We began with an antibody Fv placed against a gene transfer agent protein from Thalassovita, of which this sequence may be a single domain. Every structure and binding outcome here was predicted, and none was measured.

The target: MTYALTAALQEAIYAQLTSDANLAALVDGVFDALPAGVLPQRYVQIGPEQARARSDKTGAGARHVFEVHVVGRDAGFLPVKQAAARVSDLLVDAPLPMSRGHIVSLRFSQAKATRDRSDDSRRITLRFTAQLYDS

The starting design: VH: QVQLQQSGAEVKKPGSSVKVSCKASGGSFSYRRVSWVRQAPGQGLEWMGGIFPALGRINYAQKFQGRVTITADESTSTAYMELSSLRSEDTAVYYCAQQSDYIFGLAYWGKGTLVTVSS VL: SYVLTQPPSASGTPGQRVAISCSGSNSDIGSYKIHWYQQLPGAAPKLLIYSNSNRASGVPDRFSGSNSGTSASLAISRLQSEDEADYYCAALDSSSYSDVFGGGTKVTVL

Predicted starting complex, target first:
Amino acid sequence: MTYALTAALQEAIYAQLTSDANLAALVDGVFDALPAGVLPQRYVQIGPEQARARSDKTGAGARHVFEVHVVGRDAGFLPVKQAAARVSDLLVDAPLPMSRGHIVSLRFSQAKATRDRSDDSRRITLRFTAQLYDS
Amino acid sequence: QVQLQQSGAEVKKPGSSVKVSCKASGGSFSYRRVSWVRQAPGQGLEWMGGIFPALGRINYAQKFQGRVTITADESTSTAYMELSSLRSEDTAVYYCAQQSDYIFGLAYWGKGTLVTVSS
Amino acid sequence: SYVLTQPPSASGTPGQRVAISCSGSNSDIGSYKIHWYQQLPGAAPKLLIYSNSNRASGVPDRFSGSNSGTSASLAISRLQSEDEADYYCAALDSSSYSDVFGGGTKVTVL
Repeated sequence: MTYALTAALQEAIYAQLTSDANLAALVDGVFDALPAGVLPQRYVQIGPEQARARSDKTGAGARHVFEVHVVGRDAGFLPVKQAAARVSDLLVDAPLPMSRGHIVSLRFSQAKATRDRSDDSRRITLRFTAQLYDS
Repeated sequence: QVQLQQSGAEVKKPGSSVKVSCKASGGSFSYRRVSWVRQAPGQGLEWMGGIFPALGRINYAQKFQGRVTITADESTSTAYMELSSLRSEDTAVYYCAQQSDYIFGLAYWGKGTLVTVSS
Repeated sequence: SYVLTQPPSASGTPGQRVAISCSGSNSDIGSYKIHWYQQLPGAAPKLLIYSNSNRASGVPDRFSGSNSGTSASLAISRLQSEDEADYYCAALDSSSYSDVFGGGTKVTVL
């Protein structure tokens, strides 16, 4: 396993999400790090990520589990769910170009909807599993 | 702070080509859309095309189809716009502009490159 | 392709409120994120408002934007002489992945 593919995967995810015009109509920003100050009404945040070596005797692979969060202060979950559906459509089985290595598979694993009553925000947490290969 | 440095003003004859450069500093280049926008004297802003450098995704305005070529060099953080078959109507200031983390607006603008087409 | 239309001009005296409308070629401007740019005389455009109503960094709170679903609007309250500029609405047209600009509105401070 090599941790070196983590940056390449993050870059690929960011490029895919920030280059999509349909997602642009659904959210006000896409962040790998939240900005200081006031957050937009609805946004996508990339992360966190975990990388685990995939031991096999034939190749140098790694399994990356990462999350993408869609957050909004809308009256209900429908707007954040619509944006989350677009995020999922953009990433599942996508042949994302990477600066190093390549994606063998990228699968949706789990979705979780939560509400933070302290700021009245709603969050969809999407979890993906990517199998990466370095070379 | 992202800064966009554009190449200097140019004077061209009709029928020739011009290539304007836009070098980004102070931020990510490869993962931010770069647009080219021109403004003829006394006129409004006119989008010509754009590129997402990391994806090589390029879109052109229909009006400039066949005359404009937009490229990017990730190693130098530089975008280029080349306009061929120049006419007097192509006299304008040519801006490059780049999106930010708020990916749906052009947050950073170059100072513009004046291109004058005269016989 | 989507077309954005603005009035060619607007004016006010210092301290007044001036509003600039932006309408689309179809009635569904509410499905767009509208951005506003300020262009001072002789300068490059500057992002003022992004995604309908969010002020860009460093923009005074006297600038505000809205999108009613049938029209987008930029408002300048407490108008000042330095607000004399051209103002452009813009959107990303998702069908062509292109930036669309309105024709611009010249704001004159009387």

Binder residues are marked VH or VL, and numbering runs sequentially along each chain.

The Fv sat across a helical stretch of the target and the loop that followed it. At one end, VH Tyr31 and VH Phe52 lay along the target helix from Glu11 to Ser19. In the middle, CDR-H3 reached from target Ala24 to Phe31. The light chain covered target Ala21 and Ala25, with VL Lys33 forming a salt bridge to target Asp28. Each variant was compared with the best design up to that point, which we will call the baseline.

## Variant 1: VH Phe104Met

We start in CDR-H3 with VH Phe104Met, for which predicted binding weakened relative to the baseline. The phenylalanine had rested against target Ala24, Val27, Asp28 and Gly29, whereas the methionine variant could not be placed reliably. Both side chains are hydrophobic, so this patch may have needed the flat, rigid shape of a ring. The baseline stood.

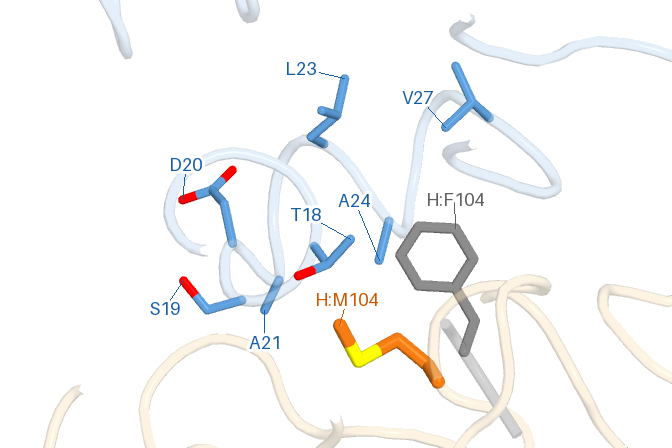
VH Phe104Met beside target Thr18, Leu23, Ala24 and Val27, with the old side chain in gray, the new one in orange and target residues in blue. The close-ups each come from a single predicted structure, whose polar contacts are dashed; the text counts only contacts that most of the models share.

## Variant 2: VH Phe52Glu

Our model suggested that VH Phe52Glu, in CDR-H2, severely hindered recognition of the target. The ring had covered Ala15, Thr18 and Ser19 on the target helix, and with glutamate no dependable arrangement emerged. Burying a carboxylate against such small, uncharged residues was probably costly, and phenylalanine stayed.

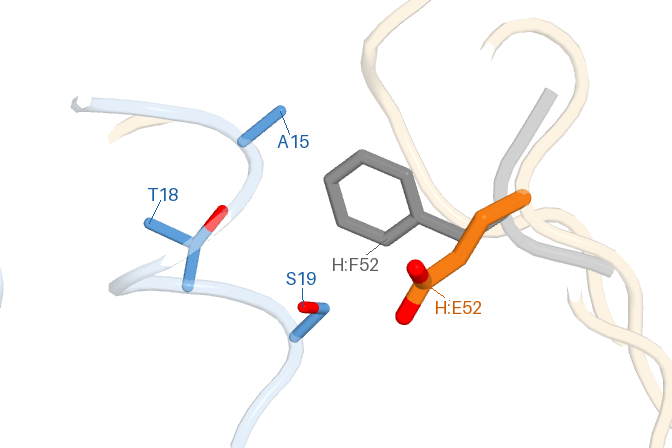
VH Phe52Glu with target Ala15, Thr18 and Ser19.

## Variant 3: VH Ile103His

For the VH Ile103His variant, the interface was predicted to bind better. This CDR-H3 isoleucine had made no consistent contact, and histidine only grazed target Asp28 and Gly29. Next door, however, VH Tyr102 gained a main-chain hydrogen bond with the backbone of target Val30, while a few contacts elsewhere lapsed. Histidine may therefore have helped by changing how the loop settled. This became the baseline.

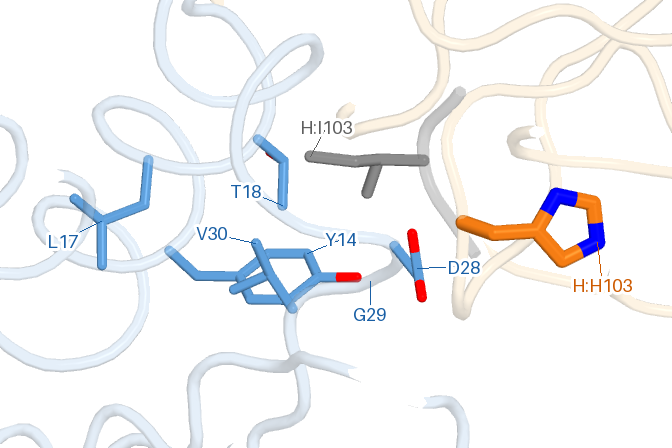
VH Ile103His near target Tyr14, Asp28, Gly29 and Val30.

## Variant 4: VL Ser51Arg

When VL Ser51Arg was modeled, the complex was strongly destabilized. This CDR-L2 serine had sat against target Asp28, so you might have expected arginine to form a salt bridge. Instead, the variant had no trustworthy placement on the target. A long side chain may simply have lacked room, whatever its charge, and we kept serine.

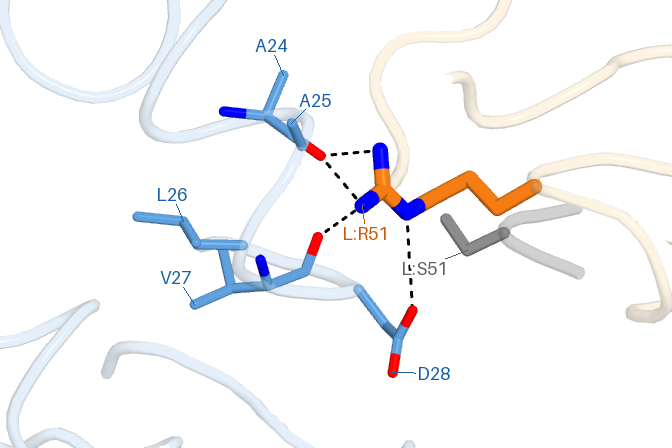
VL Ser51Arg alongside the target stretch from Ala24 to Asp28.

## Variant 5: VL Tyr50Ile + VL Ser51Phe

The predicted grip of the VL Tyr50Ile + VL Ser51Phe variant loosened sharply. The framework tyrosine had brushed target Asp28 and Pro40, and isoleucine made no lasting contact. Phenylalanine reached beyond target Asp28 to Gly29, Phe31 and Pro40, but the interface rearranged, and the backbone bond between VH Tyr102 and target Val30 was among the losses. Bulk at VL position 51 may again have been the trouble, although we could not separate the two replacements. Neither was kept.

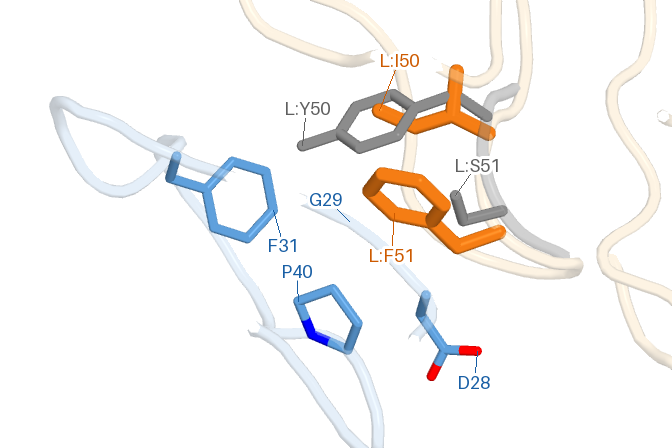
VL Tyr50Ile + VL Ser51Phe with target Asp28, Gly29, Phe31 and Pro40, the old binder overlaid on the new pose.

## Variant 6: VH Tyr102Glu

Back in CDR-H3, VH Tyr102Glu improved predicted binding relative to the baseline. Glutamate preserved both the packing against target Phe31 and the backbone pairing with target Val30, and its main chain added a hydrogen bond to target Tyr14. VH Gln99 and VL Tyr97 also gained bonds to the target backbone, at Thr18 and Ser19 respectively. No salt bridge appeared, so the benefit plausibly came from better seating of the loop. We carried this replacement forward.

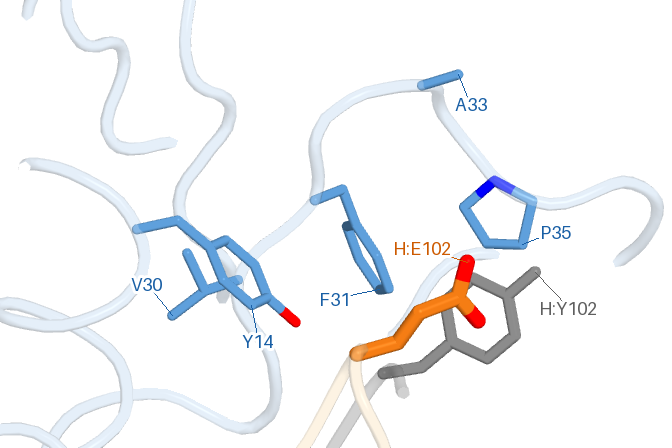
VH Tyr102Glu among target Tyr14, Val30 and Phe31.

## Variant 7: VL Tyr97Glu

Our model suggested that VL Tyr97Glu, in CDR-L3, had little effect on recognition. Tyrosine had lain against target Ser19 and Ala21 and hydrogen-bonded to the Ser19 backbone. Glutamate merely skimmed Ala21, and VL Ser94 lost its bond to target Asn22. Those contacts seemed dispensable, but without a gain the baseline stayed as it was.

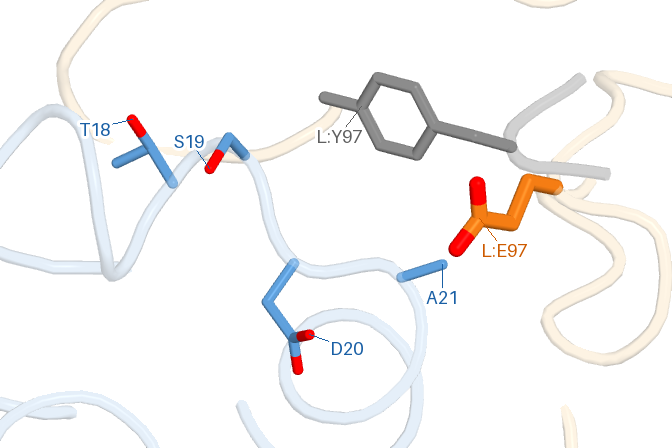
VL Tyr97Glu next to target Ser19, Asp20 and Ala21.

## Variant 8: VH Tyr31Asp

With VH Tyr31Asp, in CDR-H1, the interface was predicted to bind worse. Tyrosine had hydrogen-bonded to target Glu11 and stretched across Glu11, Tyr14 and Ala15. Of these, aspartate reached only Tyr14, and some light-chain contacts fell away too. Losing the broad ring was a likely cause, perhaps compounded by bringing an acid near target Glu11. Tyrosine remained.

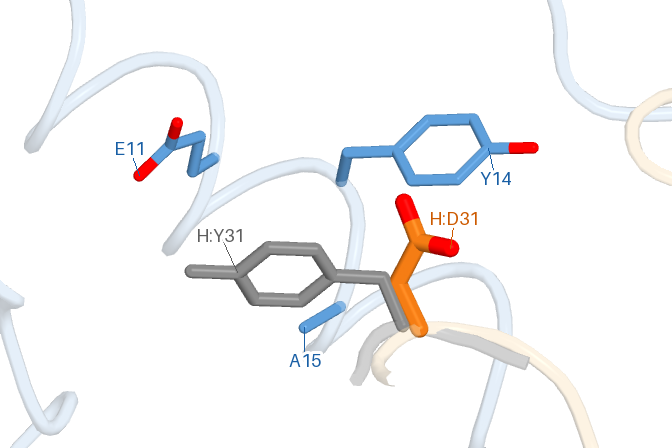
VH Tyr31Asp facing target Glu11, Tyr14 and Ala15.

## Variant 9: VH Ala54Ile + VH Asp101Asn

When VH Ala54Ile + VH Asp101Asn was modeled, the complex was stabilized. In CDR-H2, isoleucine lightly touched target Ala15 and Pro97, where alanine had made no regular contact. In CDR-H3, the aspartate's main-chain bond to target Tyr14 gave way to glancing contacts between asparagine and target Tyr14, Thr18 and Val30. VH Phe104 also shifted its packing from target Val30 to Val27, and hydrogen bonds to target Ser19 were lost. These changes did not clearly explain the gain, and neither replacement could be credited alone. Both entered the baseline.

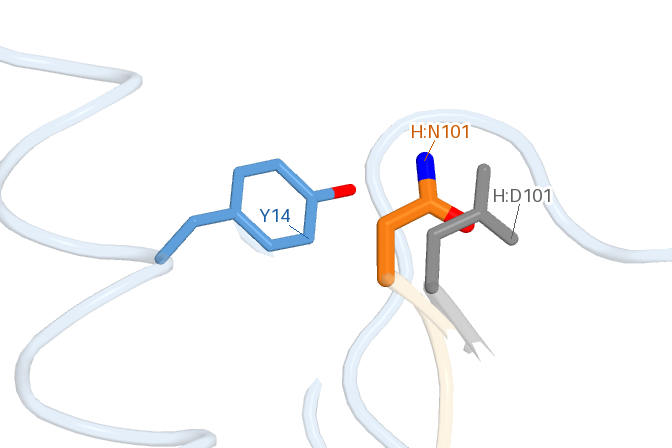
VH Asp101Asn with target Tyr14.

## Variant 10: VL Asn54Arg

The computed grip of the VL Asn54Arg variant loosened greatly. This CDR-L2 asparagine had hydrogen-bonded to target Asp28 while nestling against it and target Pro40. Arginine stayed on Pro40 but bonded to the backbone of target Val38 instead, and VL Lys33 lost its packing on target Leu26 and Asp28. The new bond apparently could not repay the disruption around Asp28, so asparagine stayed.

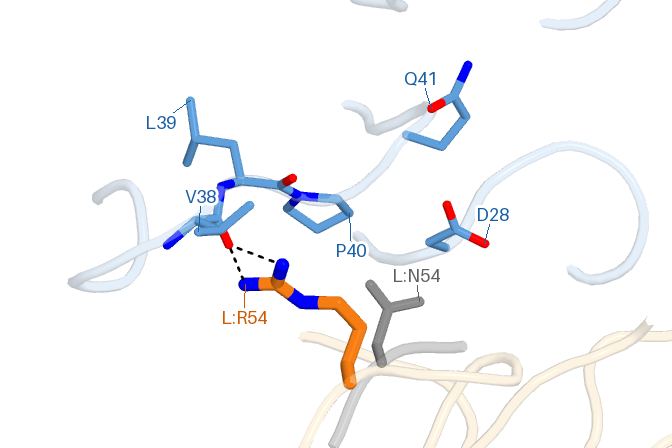
VL Asn54Arg near target Asp28, Val38 and Pro40.

## Variant 11: VH Phe104Tyr

For VH Phe104Tyr, predicted binding was essentially unchanged from the baseline. The ring still met target Thr18, Ala24 and Val27, trading its contact with target Leu23 for a hydrogen bond to the backbone of target Leu17. Taken with the methionine result, this suggested that the ring mattered and the hydroxyl was optional. We retained phenylalanine.

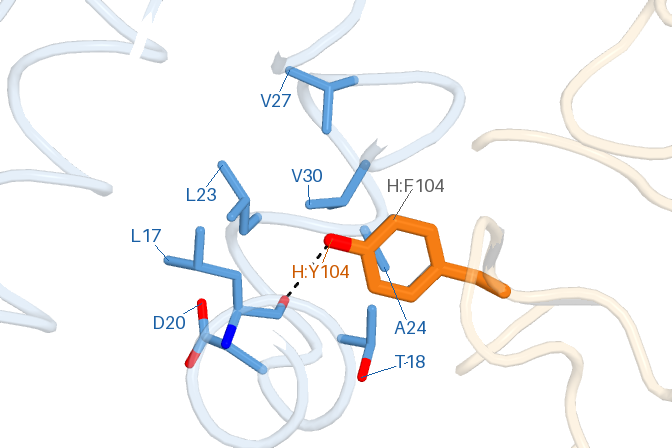
VH Phe104Tyr among target Leu17, Thr18, Leu23, Ala24 and Val27.

## Variant 12: VL Asn54Asp

Our model suggested that VL Asn54Asp badly hindered recognition, and it gave no reliable pose to inspect. Aspartate is about the size of asparagine, but it swaps a hydrogen-bond donor for a negative charge, here beside target Asp28. As with arginine, losing the bond to that residue was a plausible cause, now with repulsion added. The baseline held.

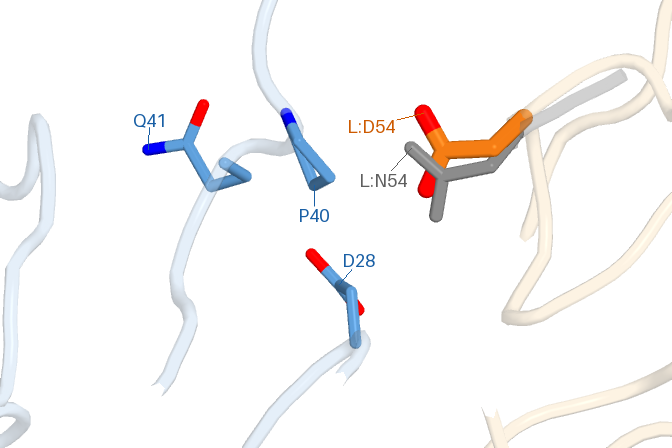
VL Asn54Asp beside target Asp28, Pro40 and Gln41.

## Variant 13: VH Tyr31Trp

For the VH Tyr31Trp variant, the interface was predicted to bind much as before. Tryptophan gave up the hydrogen bond to target Glu11, but still leaned on that residue and also reached target Ala15. Another aromatic surface thus seemed an adequate substitute, though tyrosine stayed in the baseline.

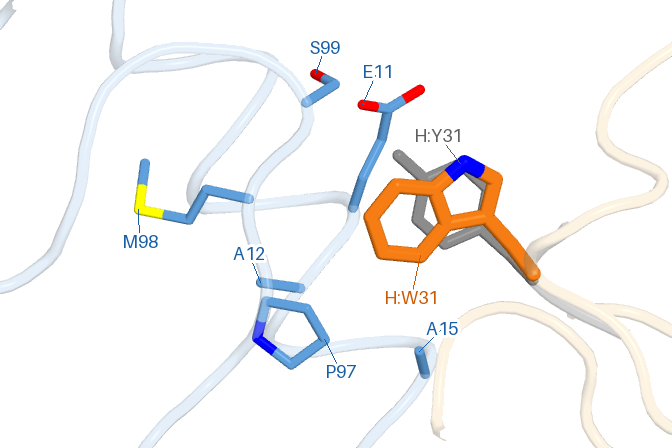
VH Tyr31Trp with target Glu11, Ala15 and Pro97.

## Variant 14: VL Ser31Asp

When VL Ser31Asp was modeled, the complex was largely unaffected. Serine and aspartate alike made only faint contact with target Ala25. This CDR-L1 position probably lay far enough out on the rim for a charge to remain in water. The replacement was not carried forward.

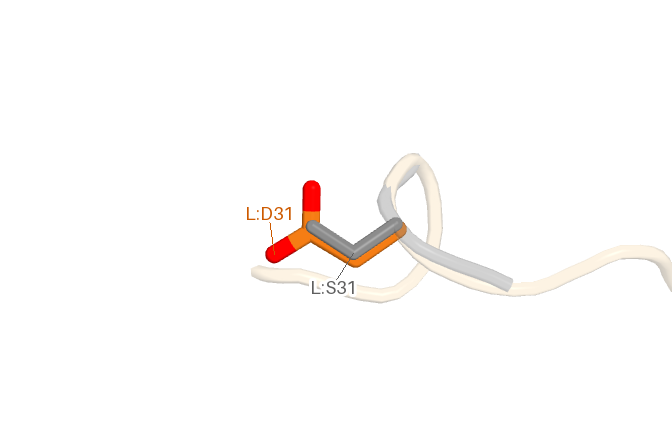
VL Ser31Asp, with no target residue near enough to be drawn.

## Variant 15: VH Tyr31Arg

The predicted grip of the VH Tyr31Arg variant loosened. Arginine kept contact with target Glu11 and replaced the tyrosine's hydrogen bond with a salt bridge, which sounds attractive. Yet both charges had now fared worse here while tryptophan was tolerated, pointing to a preference for an aromatic ring. We kept tyrosine.

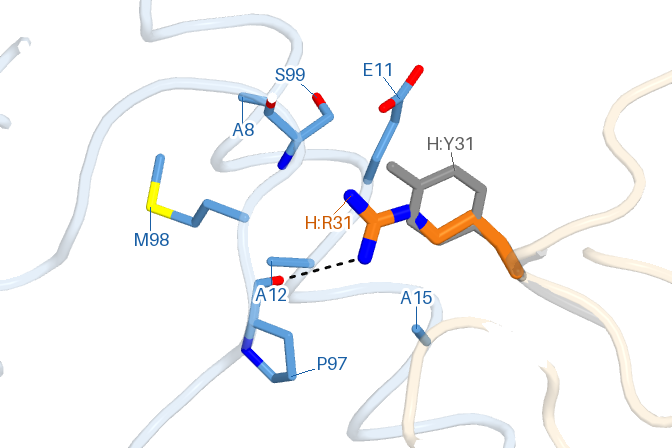
VH Tyr31Arg near target Ala8, Glu11 and Ala15.

## What the predictions favored

The best design overall carried VH Ala54Ile + VH Asp101Asn + VH Tyr102Glu + VH Ile103His, with VL unchanged. It was predicted to bind far better than the starting design, and its interface was modeled with confidence.

Its sequence: VH: QVQLQQSGAEVKKPGSSVKVSCKASGGSFSYRRVSWVRQAPGQGLEWMGGIFPILGRINYAQKFQGRVTITADESTSTAYMELSSLRSEDTAVYYCAQQSNEHFGLAYWGKGTLVTVSS VL: SYVLTQPPSASGTPGQRVAISCSGSNSDIGSYKIHWYQQLPGAAPKLLIYSNSNRASGVPDRFSGSNSGTSASLAISRLQSEDEADYYCAALDSSSYSDVFGGGTKVTVL

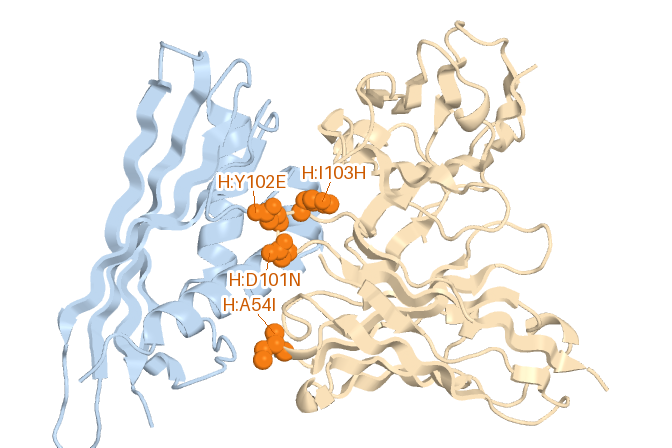
The whole final complex, with the target in pale blue, the binder in pale orange and side chains that differ from the start as orange spheres.

So what did this target want? The predictions favored aromatic rings along its helical surface: tyrosine or tryptophan at VH 31 against target Glu11, phenylalanine at VH 52 over target Ala15 and Ser19, and phenylalanine or tyrosine at VH 104 against target Thr18, Ala24 and Val27. In CDR-H3 they favored VH Glu102 and VH His103, with the loop's backbone paired to target Val30. VH Ile54 and VH Asn101 were supported only as a pair.

Around target Asp28, the favored arrangement was a small serine at VL 51 and a neutral hydrogen-bond donor, asparagine, at VL 54, beside the salt bridge from VL Lys33, which was never varied. VL 31 and VL 97 tolerated acids without benefit.

The predictions argued against charged replacements at VH 31 and VL 54, glutamate at VH 52, methionine at VH 104 and, probably, bulk at VL 51. In particular, a nearby acid on the target was not reason enough for arginine, which lowered predicted binding everywhere it was tried.